Changes to a nanobody against a Chryseobacterium lipoyl-binding domain

Target, a lipoyl-binding domain-containing protein from Chryseobacterium: MKIEEIRIPSMMGENVKVKKWYVKNNEMVKKNSLLVEIESGDFDMEINSNYSGKLKILLQEDSYGKTNDVLCTITY

Starting nanobody, numbered sequentially along the chain: QVQLVESGGGLVQAGGSLRLSCAASGFTISNSMSWWYRQAPGKEREWVAAIRSSTGETWYADSVKGRFTISRDNAKNTVYLQMNSLKPEDTAVYYCNVRERINAVTKAKYWGQGTQVTVSA

The predicted pose of the binder on its target:
Amino acid sequence: MKIEEIRIPSMMGENVKVKKWYVKNNEMVKKNSLLVEIESGDFDMEINSNYSGKLKILLQEDSYGKTNDVLCTITY
Amino acid sequence: QVQLVESGGGLVQAGGSLRLSCAASGFTISNSMSWWYRQAPGKEREWVAAIRSSTGETWYADSVKGRFTISRDNAKNTVYLQMNSLKPEDTAVYYCNVRERINAVTKAKYWGQGTQVTVSA
Repeated sequence: MKIEEIRIPSMMGENVKVKKWYVKNNEMVKKNSLLVEIESGDFDMEINSNYSGKLKILLQEDSYGKTNDVLCTITY
Repeated sequence: QVQLVESGGGLVQAGGSLRLSCAASGFTISNSMSWWYRQAPGKEREWVAAIRSSTGETWYADSVKGRFTISRDNAKNTVYLQMNSLKPEDTAVYYCNVRERINAVTKAKYWGQGTQVTVSA
């Protein structure tokens, strides 16, 4: 069993809102699935999965994080 | 009217190079975040490179790091993608995307129509 983390990219800075999840917690996702939209003060960004497996959401909609915080994990 | 026009795509052999251009009109890129995306047949569109026009700071997807270079020329209102060491896996339609903050509450996204890049073995 492997757990892979998907993190907020470095371009987003220190005040990043989780705007919308397009998938549900515990959903099976595929590589390249659209997962989540995040927002900084400057722009929005969409995050796709690099892995196929079971999604666990760690940052919920409308919560805030920063660069390198874990958005979700993929277990396969 | 706002337009983003991509050019520079074409057919190239593996190991070759291409330079894509994205000319913007109807707005100024200097305060925006510019992106190159690509979409291969049957796949979701994915970003490959980004640049913040005001600072010149750049970001790359892991699949293209060390091979692709995004740049901009604020005076020409144009964003570029230099693609080196091309692989068949880079075959896709490449799209320019620009995102700007208009004011404290308004943001805009603009997309071009895309330019085809085909890399043969």

Every structure and binding outcome here is predicted by computation, not measured.

Round 1. W35F/R101S changes the binder's Trp35 in CDR1, which lies against target Met11, Phe43 and Met45, and Arg101 in CDR3, which hydrogen-bonds to the target's Gly41 backbone. The binder is predicted to hold on more loosely than the starting design, which remains the running best. No reliable pose emerges; a smaller ring or the missing hydrogen bond could be responsible.

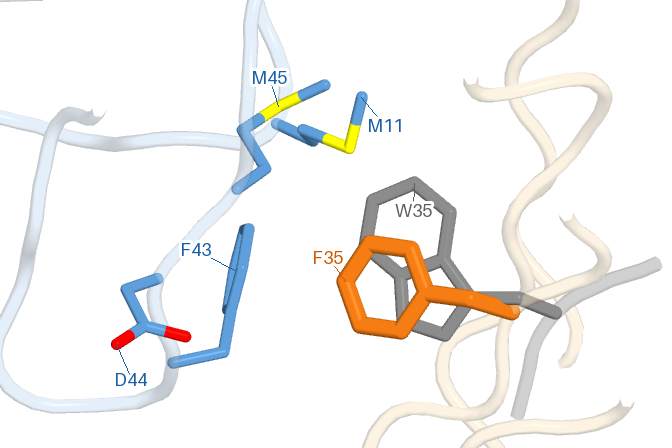
W35F near target Met11, Phe43 and Met45, with the old side chain gray, the new one orange and target residues blue. Throughout, dashed lines are the polar contacts of just the one model drawn; the text goes by what most predictions agree on, which may be fewer bonds.

Round 2. W59Y/K107Y replaces Trp59 in CDR2, which hydrogen-bonds to target Ser10 and rests on Met11, and Lys107 in CDR3, which forms salt bridges with target Glu39 and Asp44. On this prediction, binding would be weaker. The pose is uncertain, but losing a positive charge among acidic residues is a plausible cost.

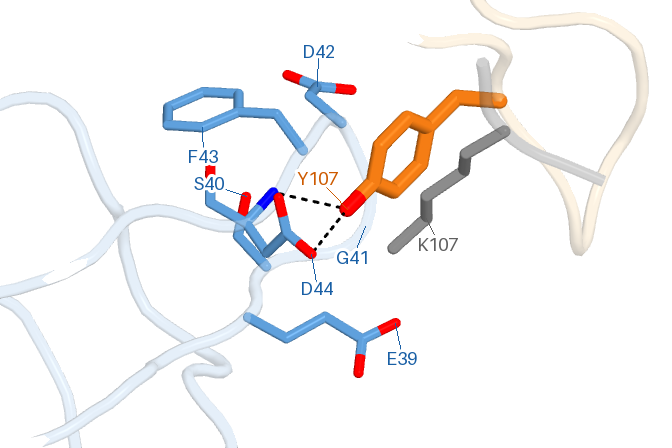
K107Y beside the target stretch from Glu39 to Asp44.

Round 3. E100K/A104P alters two CDR3 residues with no steady target contact. The binder is expected to bind more tightly and becomes the running best. Lys100 only grazes target Asp42, and Pro104 makes no lasting contact. Reversing a negative charge near an acidic surface may help, as may stiffening the loop.

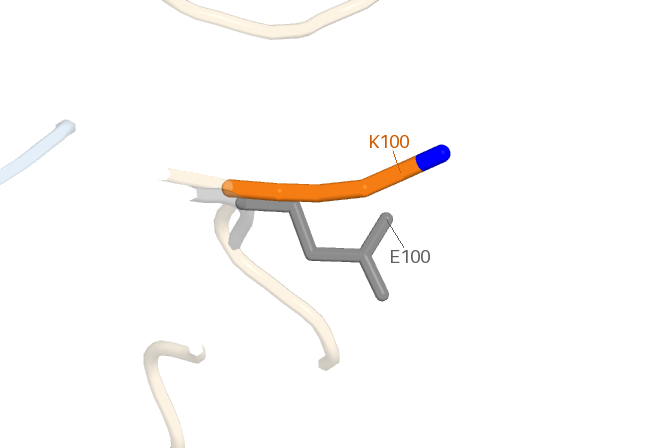
E100K, with no target residue close enough to draw.

Round 4. R101S/K109P removes the bond from Arg101 to target Gly41 and the light contact of CDR3's Lys109 with target Glu37 and Glu46. The modelled hold is far looser than the running best's, with no dependable pose. Two positive charges are gone, and proline may distort the loop.

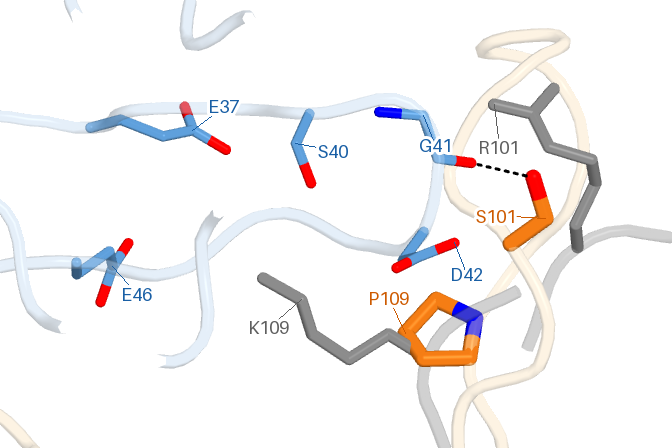
R101S/K109P near target Glu37, Gly41, Asp42 and Glu46.

Round 5. R52V/R101Q replaces Arg52 in CDR2 and Arg101, now hydrogen-bonded to the backbones of target Met11 and Gly41 respectively. On this prediction, binding would be much weaker. The complex is poorly defined. Valine cannot make a side-chain hydrogen bond, and the pair again strips away two positive charges.

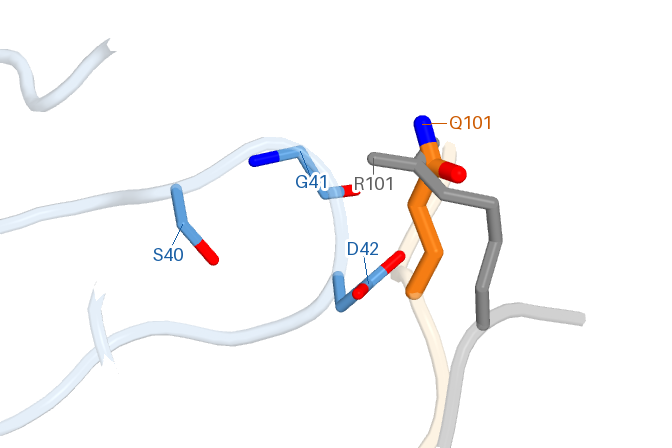
R101Q, laid onto the earlier design's pose, near target Ser40, Gly41 and Asp42.

Round 6. A50T/K109H changes CDR2's Ala50, which sits against target Met11, and Lys109, at the fringe of target Glu37 and Glu46. The binder is expected to bind far less tightly, and its placement is unclear. Branched threonine may fit poorly beside Met11, or the mostly neutral histidine may give up useful attraction.

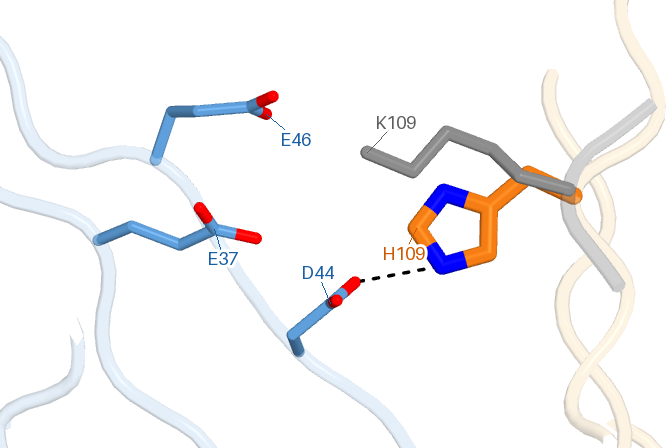
K109H near target Glu37, Asp44 and Glu46.

Round 7. R99N/P104A restores alanine at the noncontacting position 104 and replaces CDR3's Arg99, which touches target Phe43, hydrogen-bonds to the Asp44 backbone and pairs with Glu46. The predicted hold is much tighter, making this the running best. Asn99 keeps the Phe43 and backbone contacts without the salt bridge. Framework Tyr37 now meets target Glu46 and bonds to its backbone, and binder Glu44 reaches target Ser33, while Lys107 loses its bridge to Asp44. A shorter residue at 99 may let the framework settle closer, although neither change is tested alone.

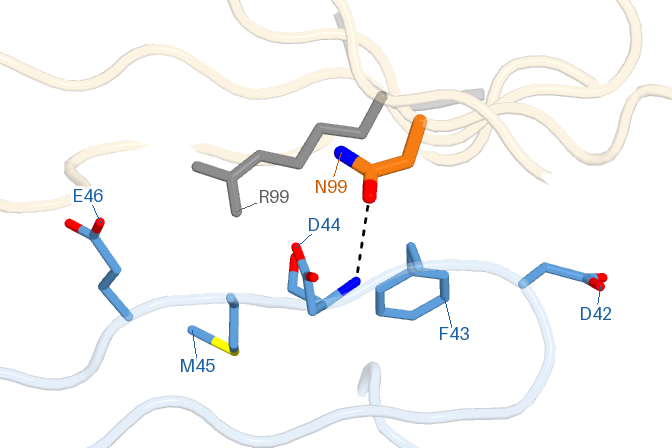
R99N beside target Phe43, Asp44 and Glu46.

Round 8. M33F/R52P changes CDR1's Met33, which lies against target Met11 and Phe43, and Arg52, bonded to the Met11 backbone. On this prediction, binding would be far weaker. Phe33 touches Asp42 and Phe43 but not Met11, while Pro52 touches Met11 and Phe43 without a hydrogen bond. Trp59 also loses its bond to target Ser10. The new nonpolar contacts apparently fail to replace those that positioned Met11.

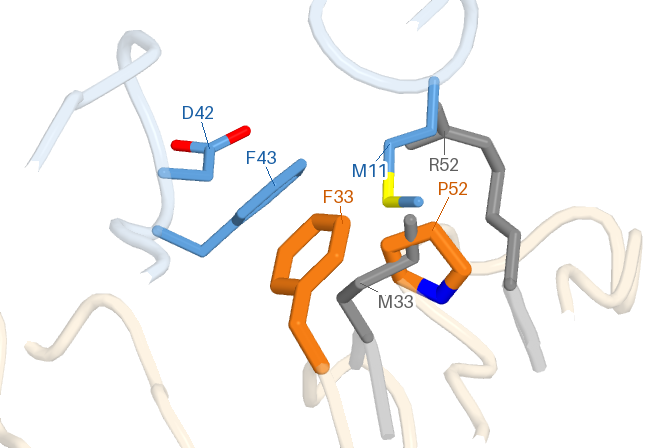
M33F/R52P around target Met11, Asp42 and Phe43.

Round 9. N99Q/V105F lengthens Asn99, which contacts target Phe43 and the Asp44 backbone, and enlarges CDR3's Val105, which has no steady contact. The binder is expected to bind much more tightly, and both changes enter the running best. Gln99 keeps the same partners, Phe105 stays clear of the target, and Lys109 loses a salt bridge to target Glu37. These contacts do not explain the gain.

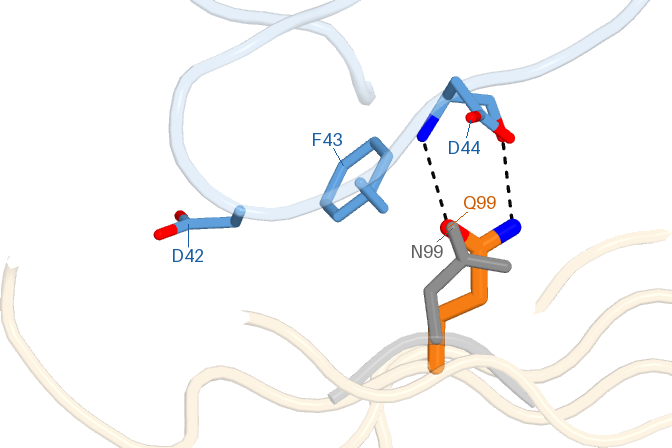
N99Q beside target Asp42, Phe43 and Asp44.

Round 10. A50R/K100E puts charges at Ala50, which now just brushes target Met11, and reverses Lys100, which grazes target Asp42. The modelled hold is far looser, and no trustworthy pose is found. Arginine may be unwelcome beside nonpolar Met11, and glutamate may be repelled by Asp42.

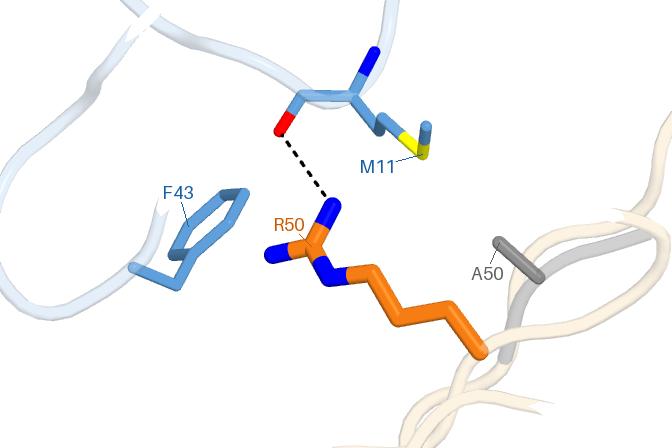
A50R near target Met11 and Phe43.

Round 11. A50R/K107E combines the same change beside target Met11 with a reversal of Lys107, which pairs with target Glu39, lies along Asp42 and Phe43, and bonds to the Ser40 and Phe43 backbones. On this prediction, binding would be much weaker. The pose is unresolved. Glutamate suits this acidic site poorly, but Arg50 could account for both this loss and the previous one.

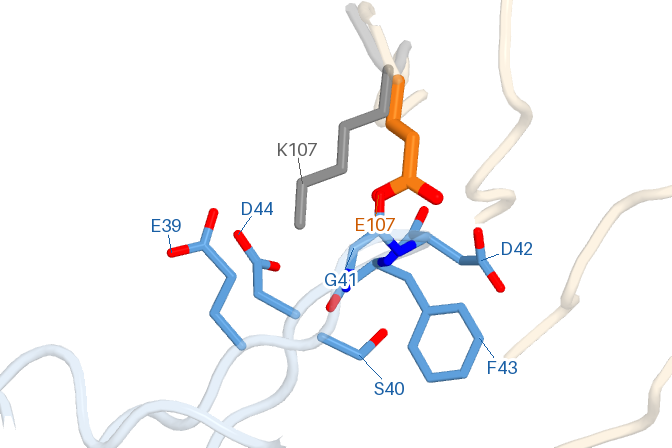
K107E, laid onto the earlier design's pose, beside target Glu39 through Asp44.

Round 12. A50M/W59Q changes two neighbors of target Met11, Ala50 and Trp59, the latter also bonded to target Ser10. The binder is expected to bind about as tightly, so the running best stays. Met50 reaches target Met11 and Met45. Gln59 keeps the Ser10 bond, touches Pro9 and Met11, and bonds to the Ser10 and Met11 backbones, while framework Trp47 loses Met11. Gains and losses may cancel, and position 50 seems able to hold a flexible, nonpolar side chain.

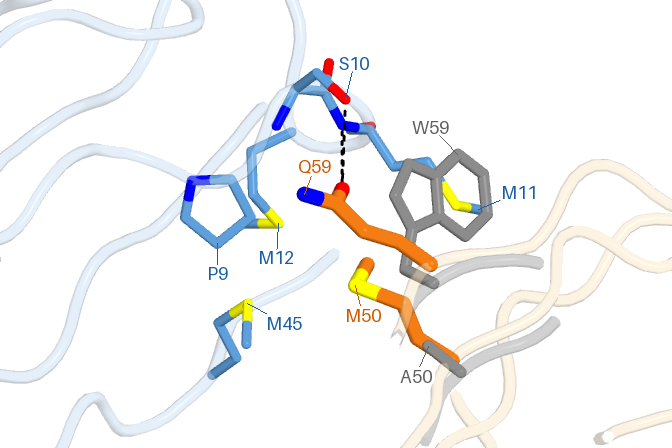
A50M/W59Q near target Pro9, Ser10, Met11 and Met45.

Round 13. W35N/W59I replaces Trp35, now against target Phe43 and Met45, and Trp59, at target Ser10 and Met11. The predicted hold is looser than the running best's. Asn35 retains only Phe43, and Ile59 touches both its neighbors but cannot hydrogen-bond to Ser10. Arg52 gains a salt bridge to target Asp42, but the framework loses its bonds to target Asn32. Removing both large rings probably shifts the binder's seating.

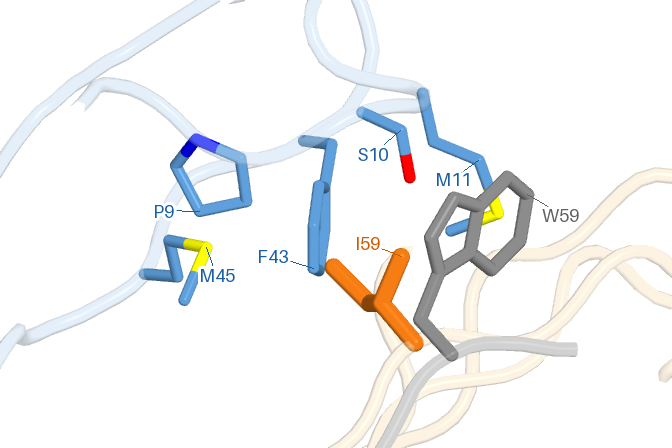
W59I near target Ser10, Met11 and Phe43.

Round 14. M33W/R101S changes Met33, against target Met11 and Phe43, and Arg101, which now pairs with target Asp42 as well as bonding to Gly41. On this prediction, binding would be far weaker. No clear pose results. Like phenylalanine, tryptophan may be too bulky at 33, though Ser101 has also accompanied earlier losses.

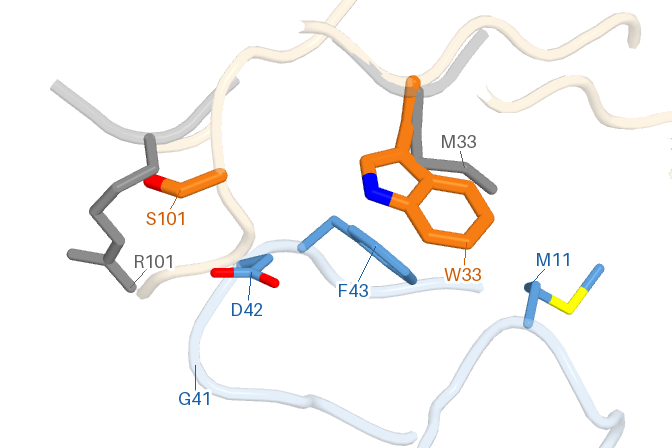
M33W/R101S, laid onto the earlier design's pose, near target Met11, Gly41, Asp42 and Phe43.

Round 15. S34A/A104G trims Ser34 in CDR1 and Ala104 in CDR3, neither in steady contact with the target. The binder is expected to bind about as tightly, and the running best is kept. Neither replacement reaches the target, which probably explains the tolerance.

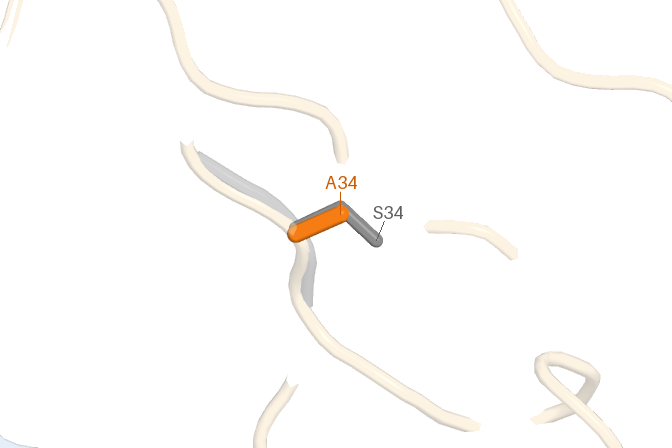
S34A, with no target residue near enough to show.

Round 16. R101W/K109R changes Arg101, at target Gly41 and Asp42, and Lys109, now paired with target Asp44. The modelled hold is looser. Trp101 hydrogen-bonds to Asp42 but loses the salt bridge and the Gly41 bond. Arg109 keeps the Asp44 bridge but comes close to target Lys19, and Arg52 loses its Met11 bond. That loss or the like-charge encounter may contribute.

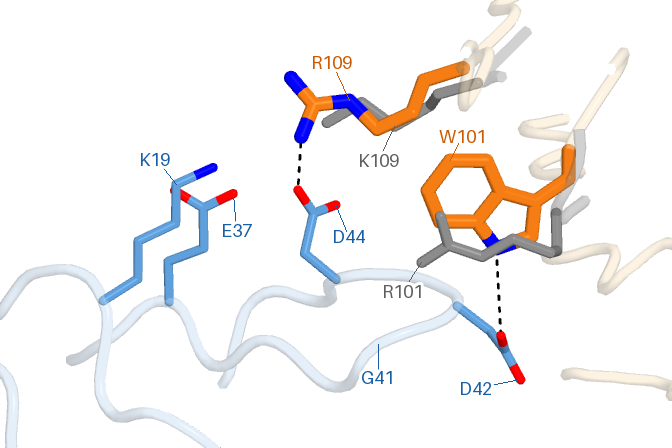
R101W/K109R near target Lys19, Gly41, Asp42 and Asp44.

Round 17. K100H/R101V replaces Lys100, at the edge of target Asp42, and Arg101, with its Gly41 bond and Asp42 bridge. On this prediction, binding would be little different, and the running best stands. His100 makes no steady contact, Val101 rests against Asp42, and Lys109 regains target Glu37. Neither replaced charge appears essential here, which cautions against blaming earlier losses on Arg101's removal alone.

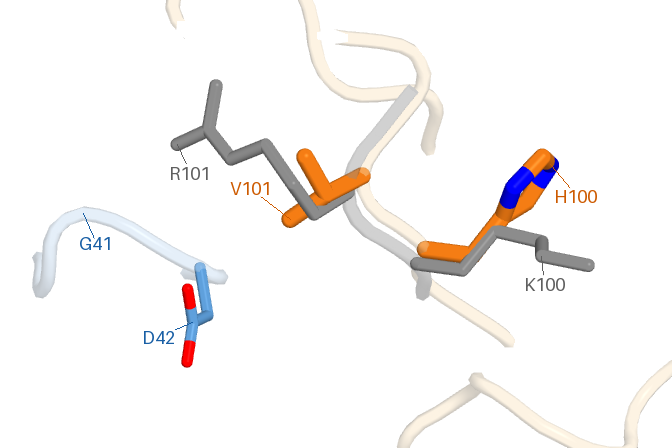
K100H/R101V near target Gly41 and Asp42.

Round 18. R52S/R101G shortens Arg52, bonded to the target's Met11 backbone, and Arg101, at Gly41 and Asp42. The binder is expected to bind far less tightly, with no convincing pose. Since valine was tolerated at 101, suspicion falls on losing Arg52, although glycine may also loosen CDR3.

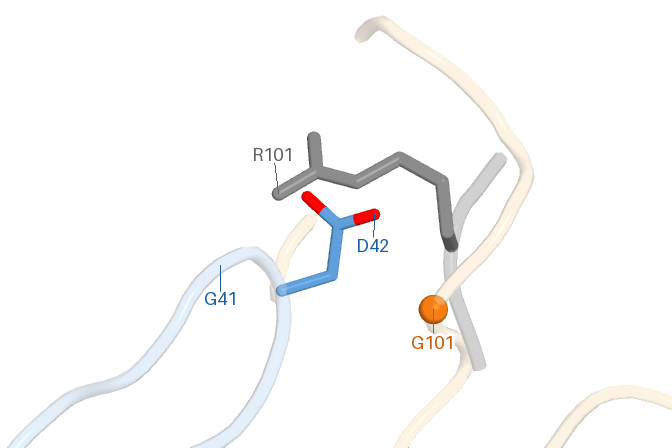
R101G near target Gly41 and Asp42.

The overall best is the round 9 design, carrying R99Q/E100K/V105F relative to the start. It has a confidently modelled interface and is predicted to bind far more tightly than the starting nanobody.

Final sequence: QVQLVESGGGLVQAGGSLRLSCAASGFTISNSMSWWYRQAPGKEREWVAAIRSSTGETWYADSVKGRFTISRDNAKNTVYLQMNSLKPEDTAVYYCNVQKRINAFTKAKYWGQGTQVTVSA

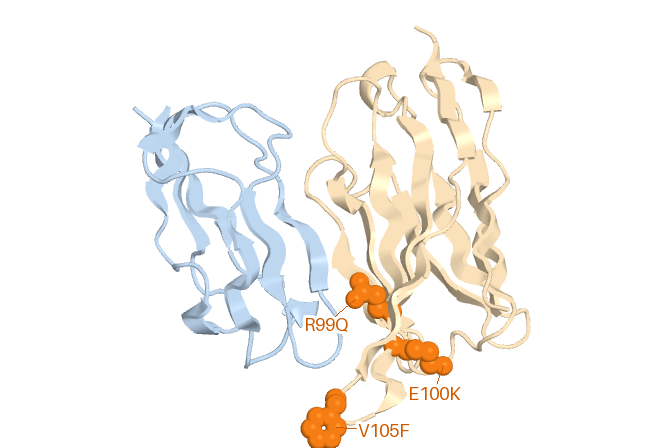
The final complex, with the target pale blue, the binder pale orange and side chains that differ from the start as orange spheres.

The predictions favor covering the target's Met11, Phe43 and Met45 with nonpolar side chains: flexible Met33 and the large rings of Trp35 and Trp47. Beside them, they favor Arg52 bonding to the Met11 backbone and a residue at 59 that can hydrogen-bond to Ser10, either tryptophan or, alongside Met50, glutamine. Framework Tyr37 and binder residues 43 to 46 extend the interface to target Asn32, Glu46 and Asn48.

Along the target's acidic stretch from Glu39 to Asp44, the favored CDR3 has a neutral amide at 99, with glutamine in the best design, that touches Phe43 and bonds to the Asp44 backbone. Lys107 and Lys109 pair with Glu39 and Asp44. Arg101 engages Gly41 and Asp42, though valine can stand in alongside His100.

The predictions discourage aromatic residues at 33, smaller ones at 35, threonine or arginine at 50, replacing Arg52 or the lysines at 107 and 109, serine, glycine, glutamine or tryptophan at 101, and glutamate at 100. Every round pairs two changes, so each single-position preference remains an inference.